# Reshaping a minibinder against a bacterial toxin

An arginine in a loop was the most distinctive residue of the binding site on this bacterial toxin, holding a positive charge beside a patch of aromatic side chains. Facing it was a helical minibinder of 66 residues. All structures here were generated by computer and all effects on binding were predicted from them, so nothing was measured.

Target sequence: MAHFRIKATARSDLKGIAKFTEKTWGREQRNKYLAEFDQAFQRLAENNALGKTCDHIRAGYRGFPVGSHLVFYKIGNRDQIEIIRVLHKRMDVSSRRLKE

Starting binder: SMDFQKLKKKLTKKQAEVVAEVQMMFLALKDADLMEKEVRKEFKKRGLKISEELIKEAVEVYKSFL

The predicted pose of the binder on its target:
């Protein structure tokens, strides 16, 4: 099984998404959405070039869409990926959002 | 106070979709004033009407996620 690491910032993003999804659309929809993220992370770990480069936002980062969100990640040592942020795709992700 | 399901009963399907999308957009930023401004902007942009009372309720629901 290919492995990935989830940075604390991305864990916080996912927790917020999970809470919001559950309260808005219910537990079943939350579980489905979180499973979509997990499946995406596994795909990215197996083929780390699937995401589009986003050097215009932050050098070395790539973005991959999942539902209403973009998964931002980087390729680290031994081609292992690190999930950095999970942000809504409509949010302005210029310097304001990714600096954290 | 009010949860999203109670608010949803007061909204049309389109109103509820816009409110939920904007609330989700601002989860990471945690800024209720900017979230409220974006709700107003989106409703104006789409030509949709929403009462002031419902906007305030949407903000209170958003705050419950923070």

That arginine, target R90, formed salt bridges with binder E21 and E42 and lay near the binder's positively charged K45 and R46. From the binder's second helix, M24 reached among target F20, W25, H69 and H88. Each variant was built on the running best, initially this design, and compared with it.

## 1. E to R at position 42

Changing E to R at position 42 gave a poorer predicted binder. In the binder's third helix, a salt bridge to target R90 gave way to neighbouring positive charges, which was probably costly in these surroundings. Binder L29 also shifted from target R97 to R96. The starting design remained the running best.

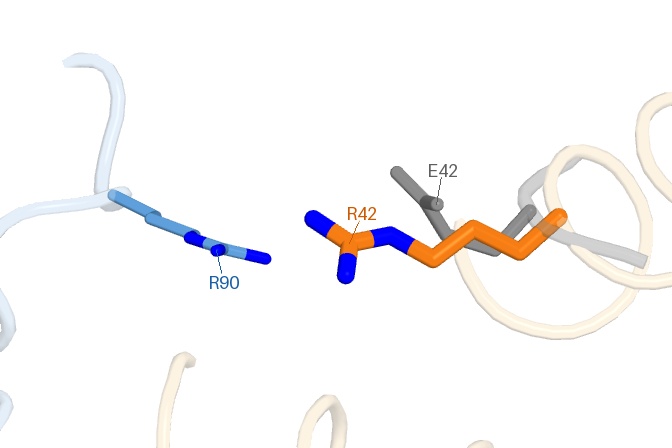
E to R at binder position 42 beside target R90, with the old side chain in gray, the new one in orange and the target in blue. Throughout, dashed lines are the polar contacts of just the one model drawn; some don't hold up in repeat predictions, and the text doesn't count them.

## 2. M to Q at position 25

With M to Q at position 25, predicted binding was about the same, and the substitution was set aside. Like methionine, this second-helix glutamine lay against target H88 and R90, and it added a hydrogen bond to the R90 backbone. Binder E21 gained hydrogen bonds to target S68 and H88 but lost its salt bridge, so gains and losses may have cancelled.

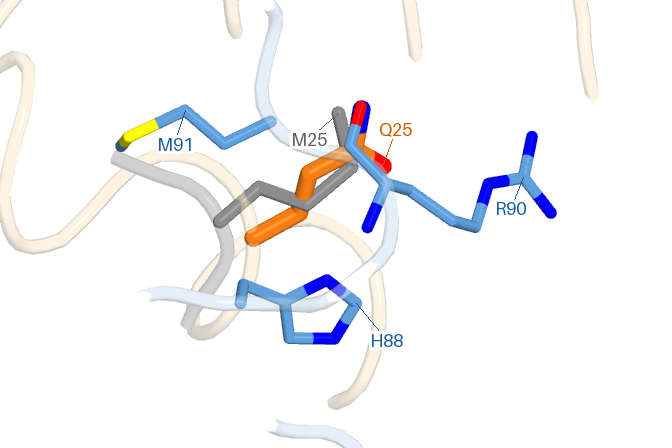
M to Q at binder position 25, with target H88, R90 and M91.

## 3. L to E at position 29

The variant with L to E at position 29 was a better predicted binder. Leucine, in the second helix, had rested against target R97 without offsetting its charge. Glutamate formed a salt bridge with it, and binder E38 gained another with target R90. Better charge pairing was the likely benefit, and this variant became the running best.

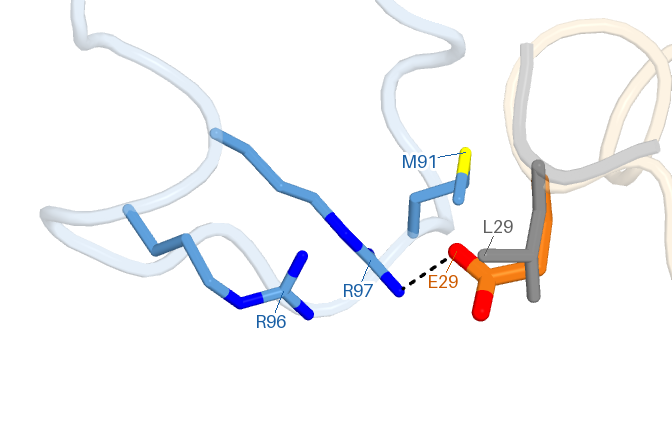
L to E at binder position 29, near target M91, R96 and R97.

## 4. S to Y at position 1

S to Y at position 1 made a poorer predicted binder and was dropped. At the tip of the chain, serine had touched target K23 and shared a backbone hydrogen bond with it, whereas tyrosine found no lasting contact. Backbone bonds need no particular side chain, so the bulky ring may have changed how this end settled.

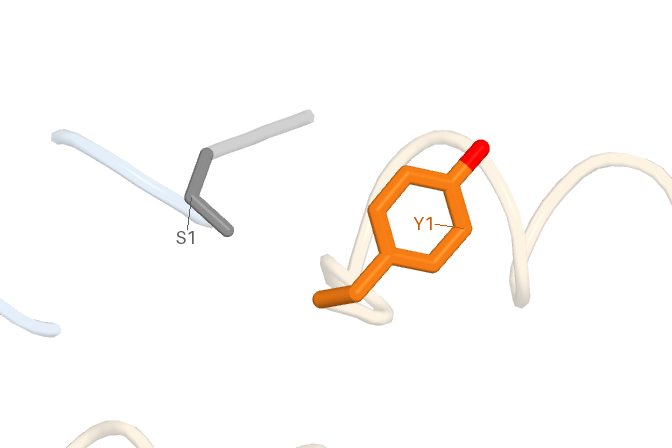
S to Y at binder position 1, with the old binder laid onto the new pose and no target residue near enough to draw.

## 5. E to N at position 29

A poorer predicted binder came from E to N at position 29. Asparagine still reached target R97, but through a hydrogen bond in place of the salt bridge. Together with the leucine comparison, this suggested that the negative charge itself mattered, and binder E29 stayed.

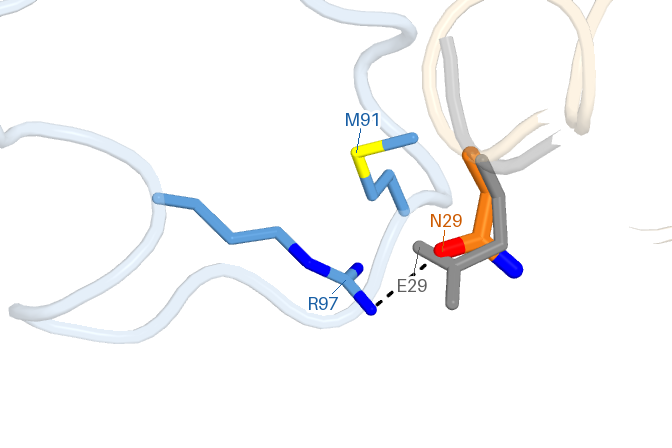
E to N at binder position 29, with target M91 and R97.

## 6. L to K at position 27

After L to K at position 27, the design was a far poorer predicted binder. The second-helix leucine had lain against target F20, and the variant could not be placed on the target reliably. Pressing a charged group into a nonpolar contact probably cost too much in lost hydration. Leucine was retained.

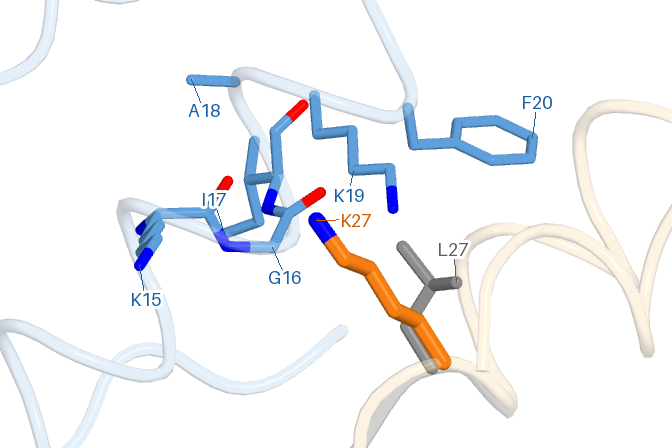
L to K at binder position 27, laid onto the earlier design's pose beside target residues K15 through F20.

## 7. S to T at position 1

S to T at position 1 yielded a comparable predicted binder, so serine stayed. Threonine, like tyrosine, lost the contacts with target K23, yet without a clear penalty. Those contacts therefore seemed dispensable, and their loss alone could not explain the tyrosine result.

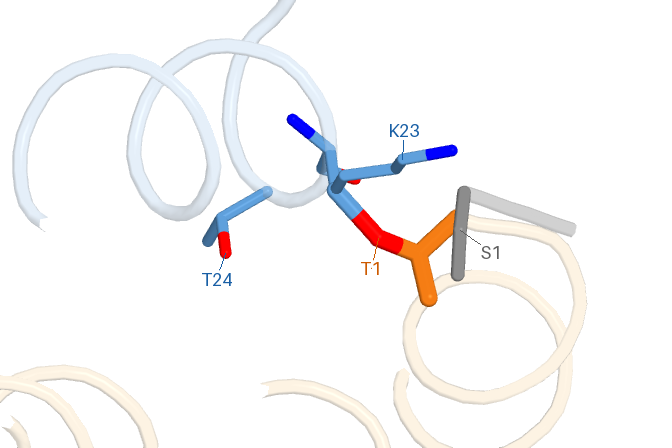
S to T at binder position 1, near target K23 and T24.

## 8. M to R at position 25

Substituting M to R at position 25 produced a poorer predicted binder, which was discarded. Arginine still lay against target H88 and R90 but brought its own positive charge close to the latter, and binder E38 lost its salt bridge there. Since neutral glutamine had been tolerated, repulsion was a likelier cause than polarity.

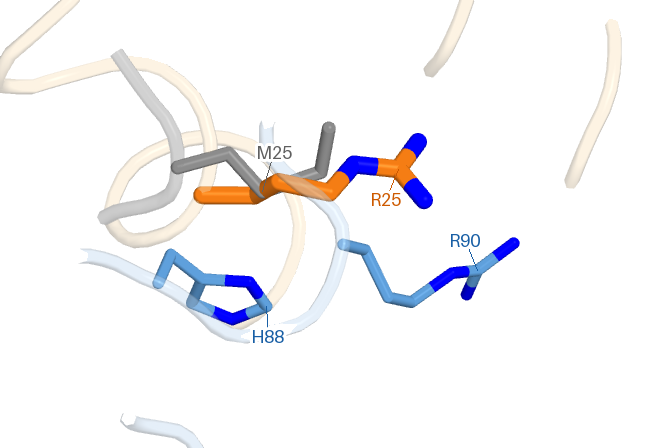
M to R at binder position 25, against target H88 and R90.

## 9. Q to T at position 5

Q to T at position 5 left the design a poorer predicted binder. From the first helix, glutamine had hydrogen-bonded to the backbone of target K23 and T24, while threonine made no persistent contact. Although also polar, it was probably too short to span the gap. Glutamine was kept.

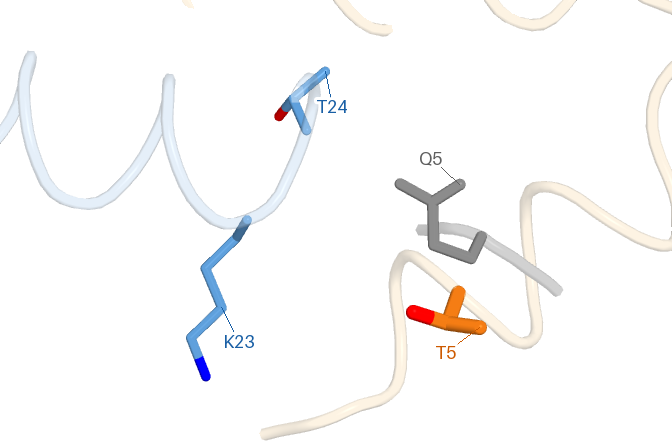
Q to T at binder position 5, with target K23 and T24.

## 10. M to Y at position 24

The variant carrying M to Y at position 24 was a far poorer predicted binder and went no further. Tyrosine kept methionine's contacts with target F20, W25, H69 and H88, also touched target I17, and hydrogen-bonded to target T21. Binder A20, however, came away from target W25. Despite its added contacts, the rigid ring may have been too large to seat properly.

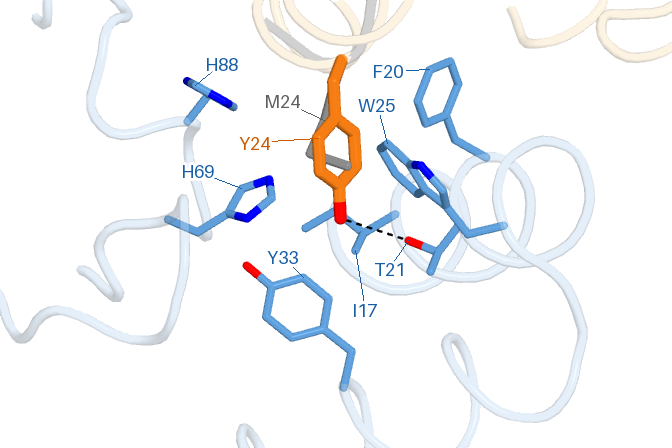
M to Y at binder position 24, among target I17, F20, T21, W25, H69 and H88.

## 11. Q to M at position 23

Q to M at position 23 resulted in a poorer predicted binder, leaving the running best unchanged. Both side chains leaned from the second helix onto target F20, and binder F65 gained a contact with target K19. The contacts did not explain the decline.

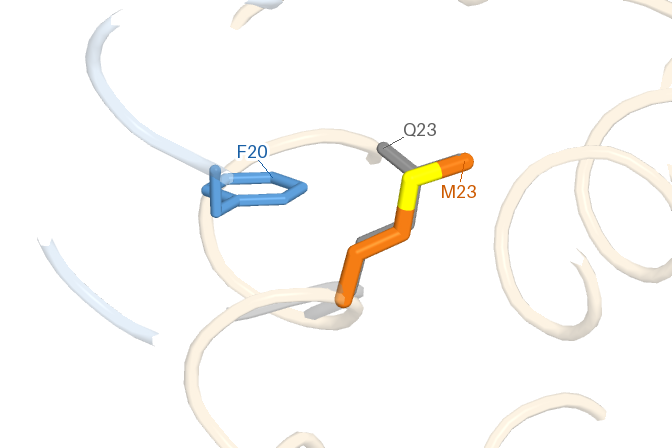
Q to M at binder position 23, beside target F20.

## 12. E to K at position 21

With E to K at position 21, the design became a far poorer predicted binder. In the running best, this second-helix glutamate hydrogen-bonded to target H88, whereas lysine only grazed target R90. Losing that bond while adding positive charge near an arginine plausibly accounted for the drop. Glutamate remained.

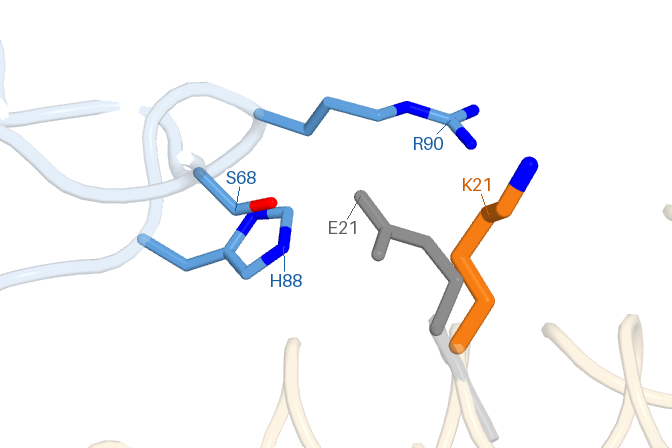
E to K at binder position 21, with target S68, H88 and R90.

## 13. M to N at position 24

M to N at position 24 gave a far poorer predicted binder and was rejected. Asparagine touched target F20 and H88 but no longer reached W25 or H69. Binder A20 also lost target W25, and binder E38 its salt bridge to target R90. A short, polar side chain apparently left the aromatic pocket underfilled.

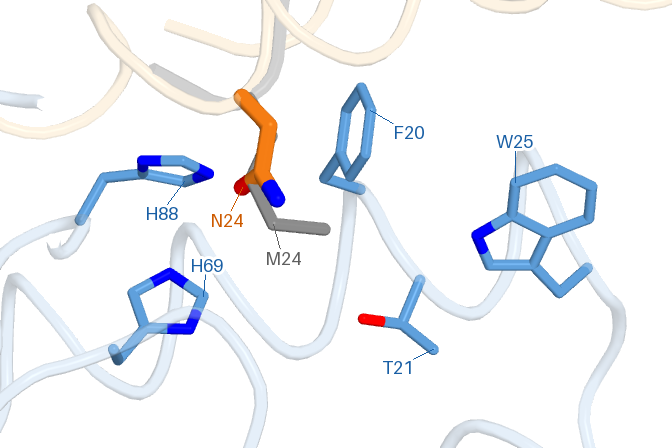
M to N at binder position 24, among target F20, T21, W25, H69 and H88.

## 14. F to T at position 4

A better predicted binder came from F to T at position 4, and it became the running best. Phenylalanine in the first helix had rested on target T24, while threonine only brushed target K23 and T24. Binder K8 replaced Q5 in bonding to the target T24 backbone, and binder E21 and F65 gained contacts with target R90 and K19, respectively. Removing the ring may have let other residues settle more favorably.

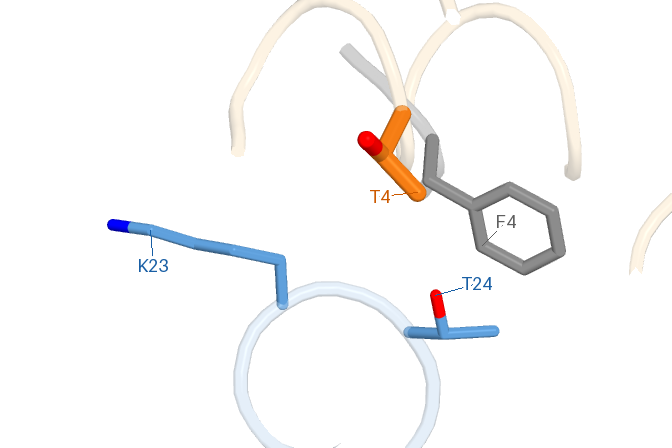
F to T at binder position 4, near target K23 and T24.

## 15. E to R at position 42

Repeated on the new running best, E to R at position 42 made a far poorer predicted binder and was not kept. Glutamate had again been paired with target R90, but the variant had no trustworthy bound arrangement to inspect. Reversing this charge with no accompanying change presumably disrupted the fit around that arginine.

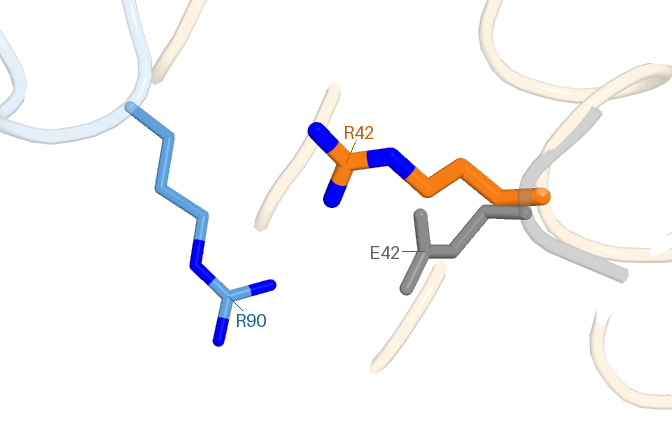
E to R at binder position 42, shown with target R90.

## 16. M to I at position 24

Changing M to I at position 24 produced a far poorer predicted binder. Methionine had nestled among target F20, W25, H69 and H88, while the variant's placement was uncertain. Isoleucine is similarly sized and nonpolar but branches near the backbone. Taken with tyrosine and asparagine, it suggested that the pocket needed a slender, flexible, nonpolar chain, and methionine stayed.

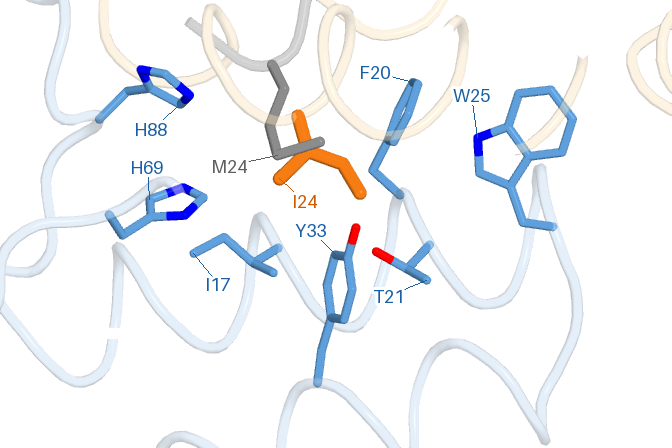
M to I at binder position 24, with target residues including F20, W25, H69 and H88.

## 17. R to W at position 46

R to W at position 46 left predicted binding essentially unchanged and was not carried forward. This third-helix substitution removed a positive charge near target R90, though tryptophan made no stable contact of its own. Binder E21 traded its salt bridge with target R90 for a hydrogen bond to target H88, perhaps offsetting any relief from repulsion.

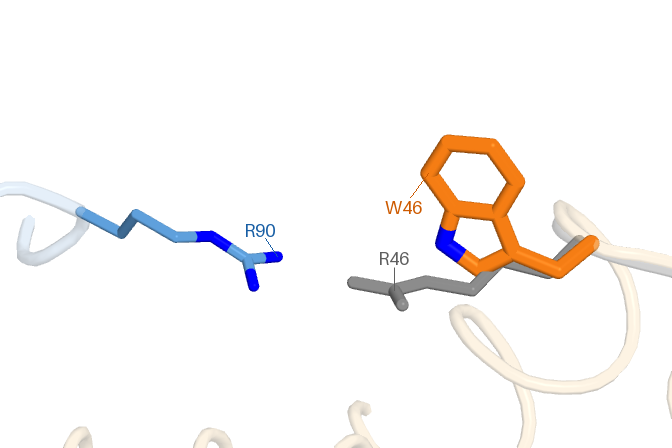
R to W at binder position 46, near target R90.

## 18. M to Q at position 25, E to R at position 42 and E to D at position 57

Together, M to Q at position 25, E to R at position 42 and E to D at position 57 gave a better predicted binder and a new running best. Binder Q25 kept the contacts with target H88 and R90. Binder R42 lay against target R90 despite their like charges, while position 57, in the fourth helix, had no lasting target contact before or after. Target R90 lost its salt bridges to binder positions 21 and 42, but no longer had binder K45 close by.

These contacts did not readily explain the gain, and no single substitution could take the credit. In earlier variants, Q25 alone had been neutral and R42 alone unfavorable, and D57 was never tested separately.

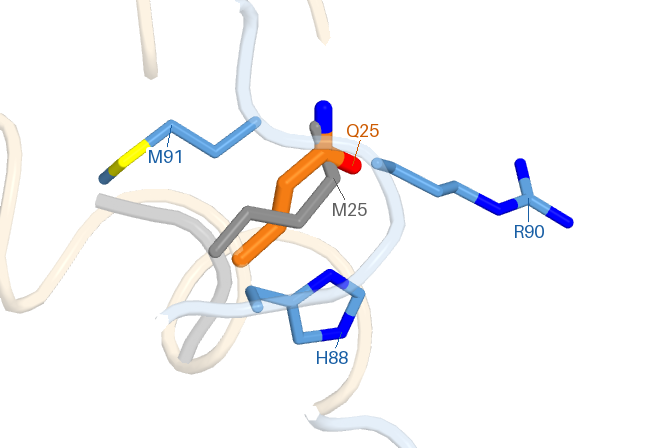
M to Q at binder position 25, shown with target H88, R90 and M91.

## The best design

Variant 18 was the overall best and a far better predicted binder than the start. It carried F to T at position 4, M to Q at position 25, L to E at position 29, E to R at position 42 and E to D at position 57.

Final binder: SMDTQKLKKKLTKKQAEVVAEVQMQFLAEKDADLMEKEVRKRFKKRGLKISEELIKDAVEVYKSFL

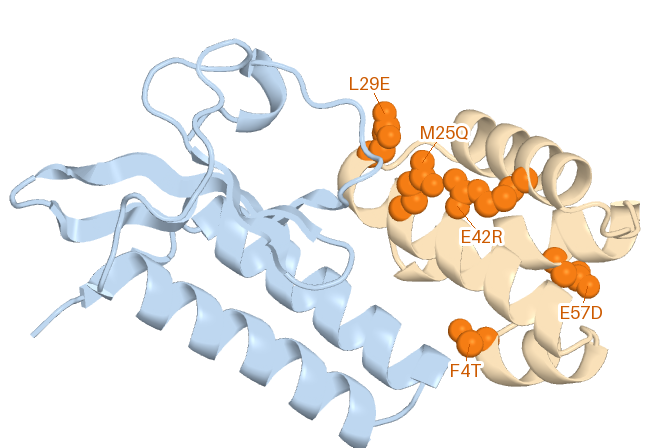
The whole final complex, with the target in pale blue, the binder in pale orange and the side chains that differ from the start as orange spheres.

## What this target wanted from a binder

The predictions favored an interface carried by the binder's second helix. Its core was methionine at position 24, among target F20, W25, H69 and H88, supported by leucine at 27 and glutamine at 23 against target F20. Around that core they favored glutamate at binder position 29 for target R97, glutamate at 21 near target H88 and R90, and an uncharged methionine or glutamine at 25. In the first helix, a small threonine was preferred at position 4, with long polar side chains at 5 and 8 reaching the backbone of target K23 and T24.

The predictions argued against bulky, branched or short polar replacements at binder position 24, tyrosine at 1, and positive charge at 21, 25 or 27. Arginine at 42 was disfavored alone yet belonged to the best combination, so substitutions near target R90 were best judged together with the changes that accompanied them.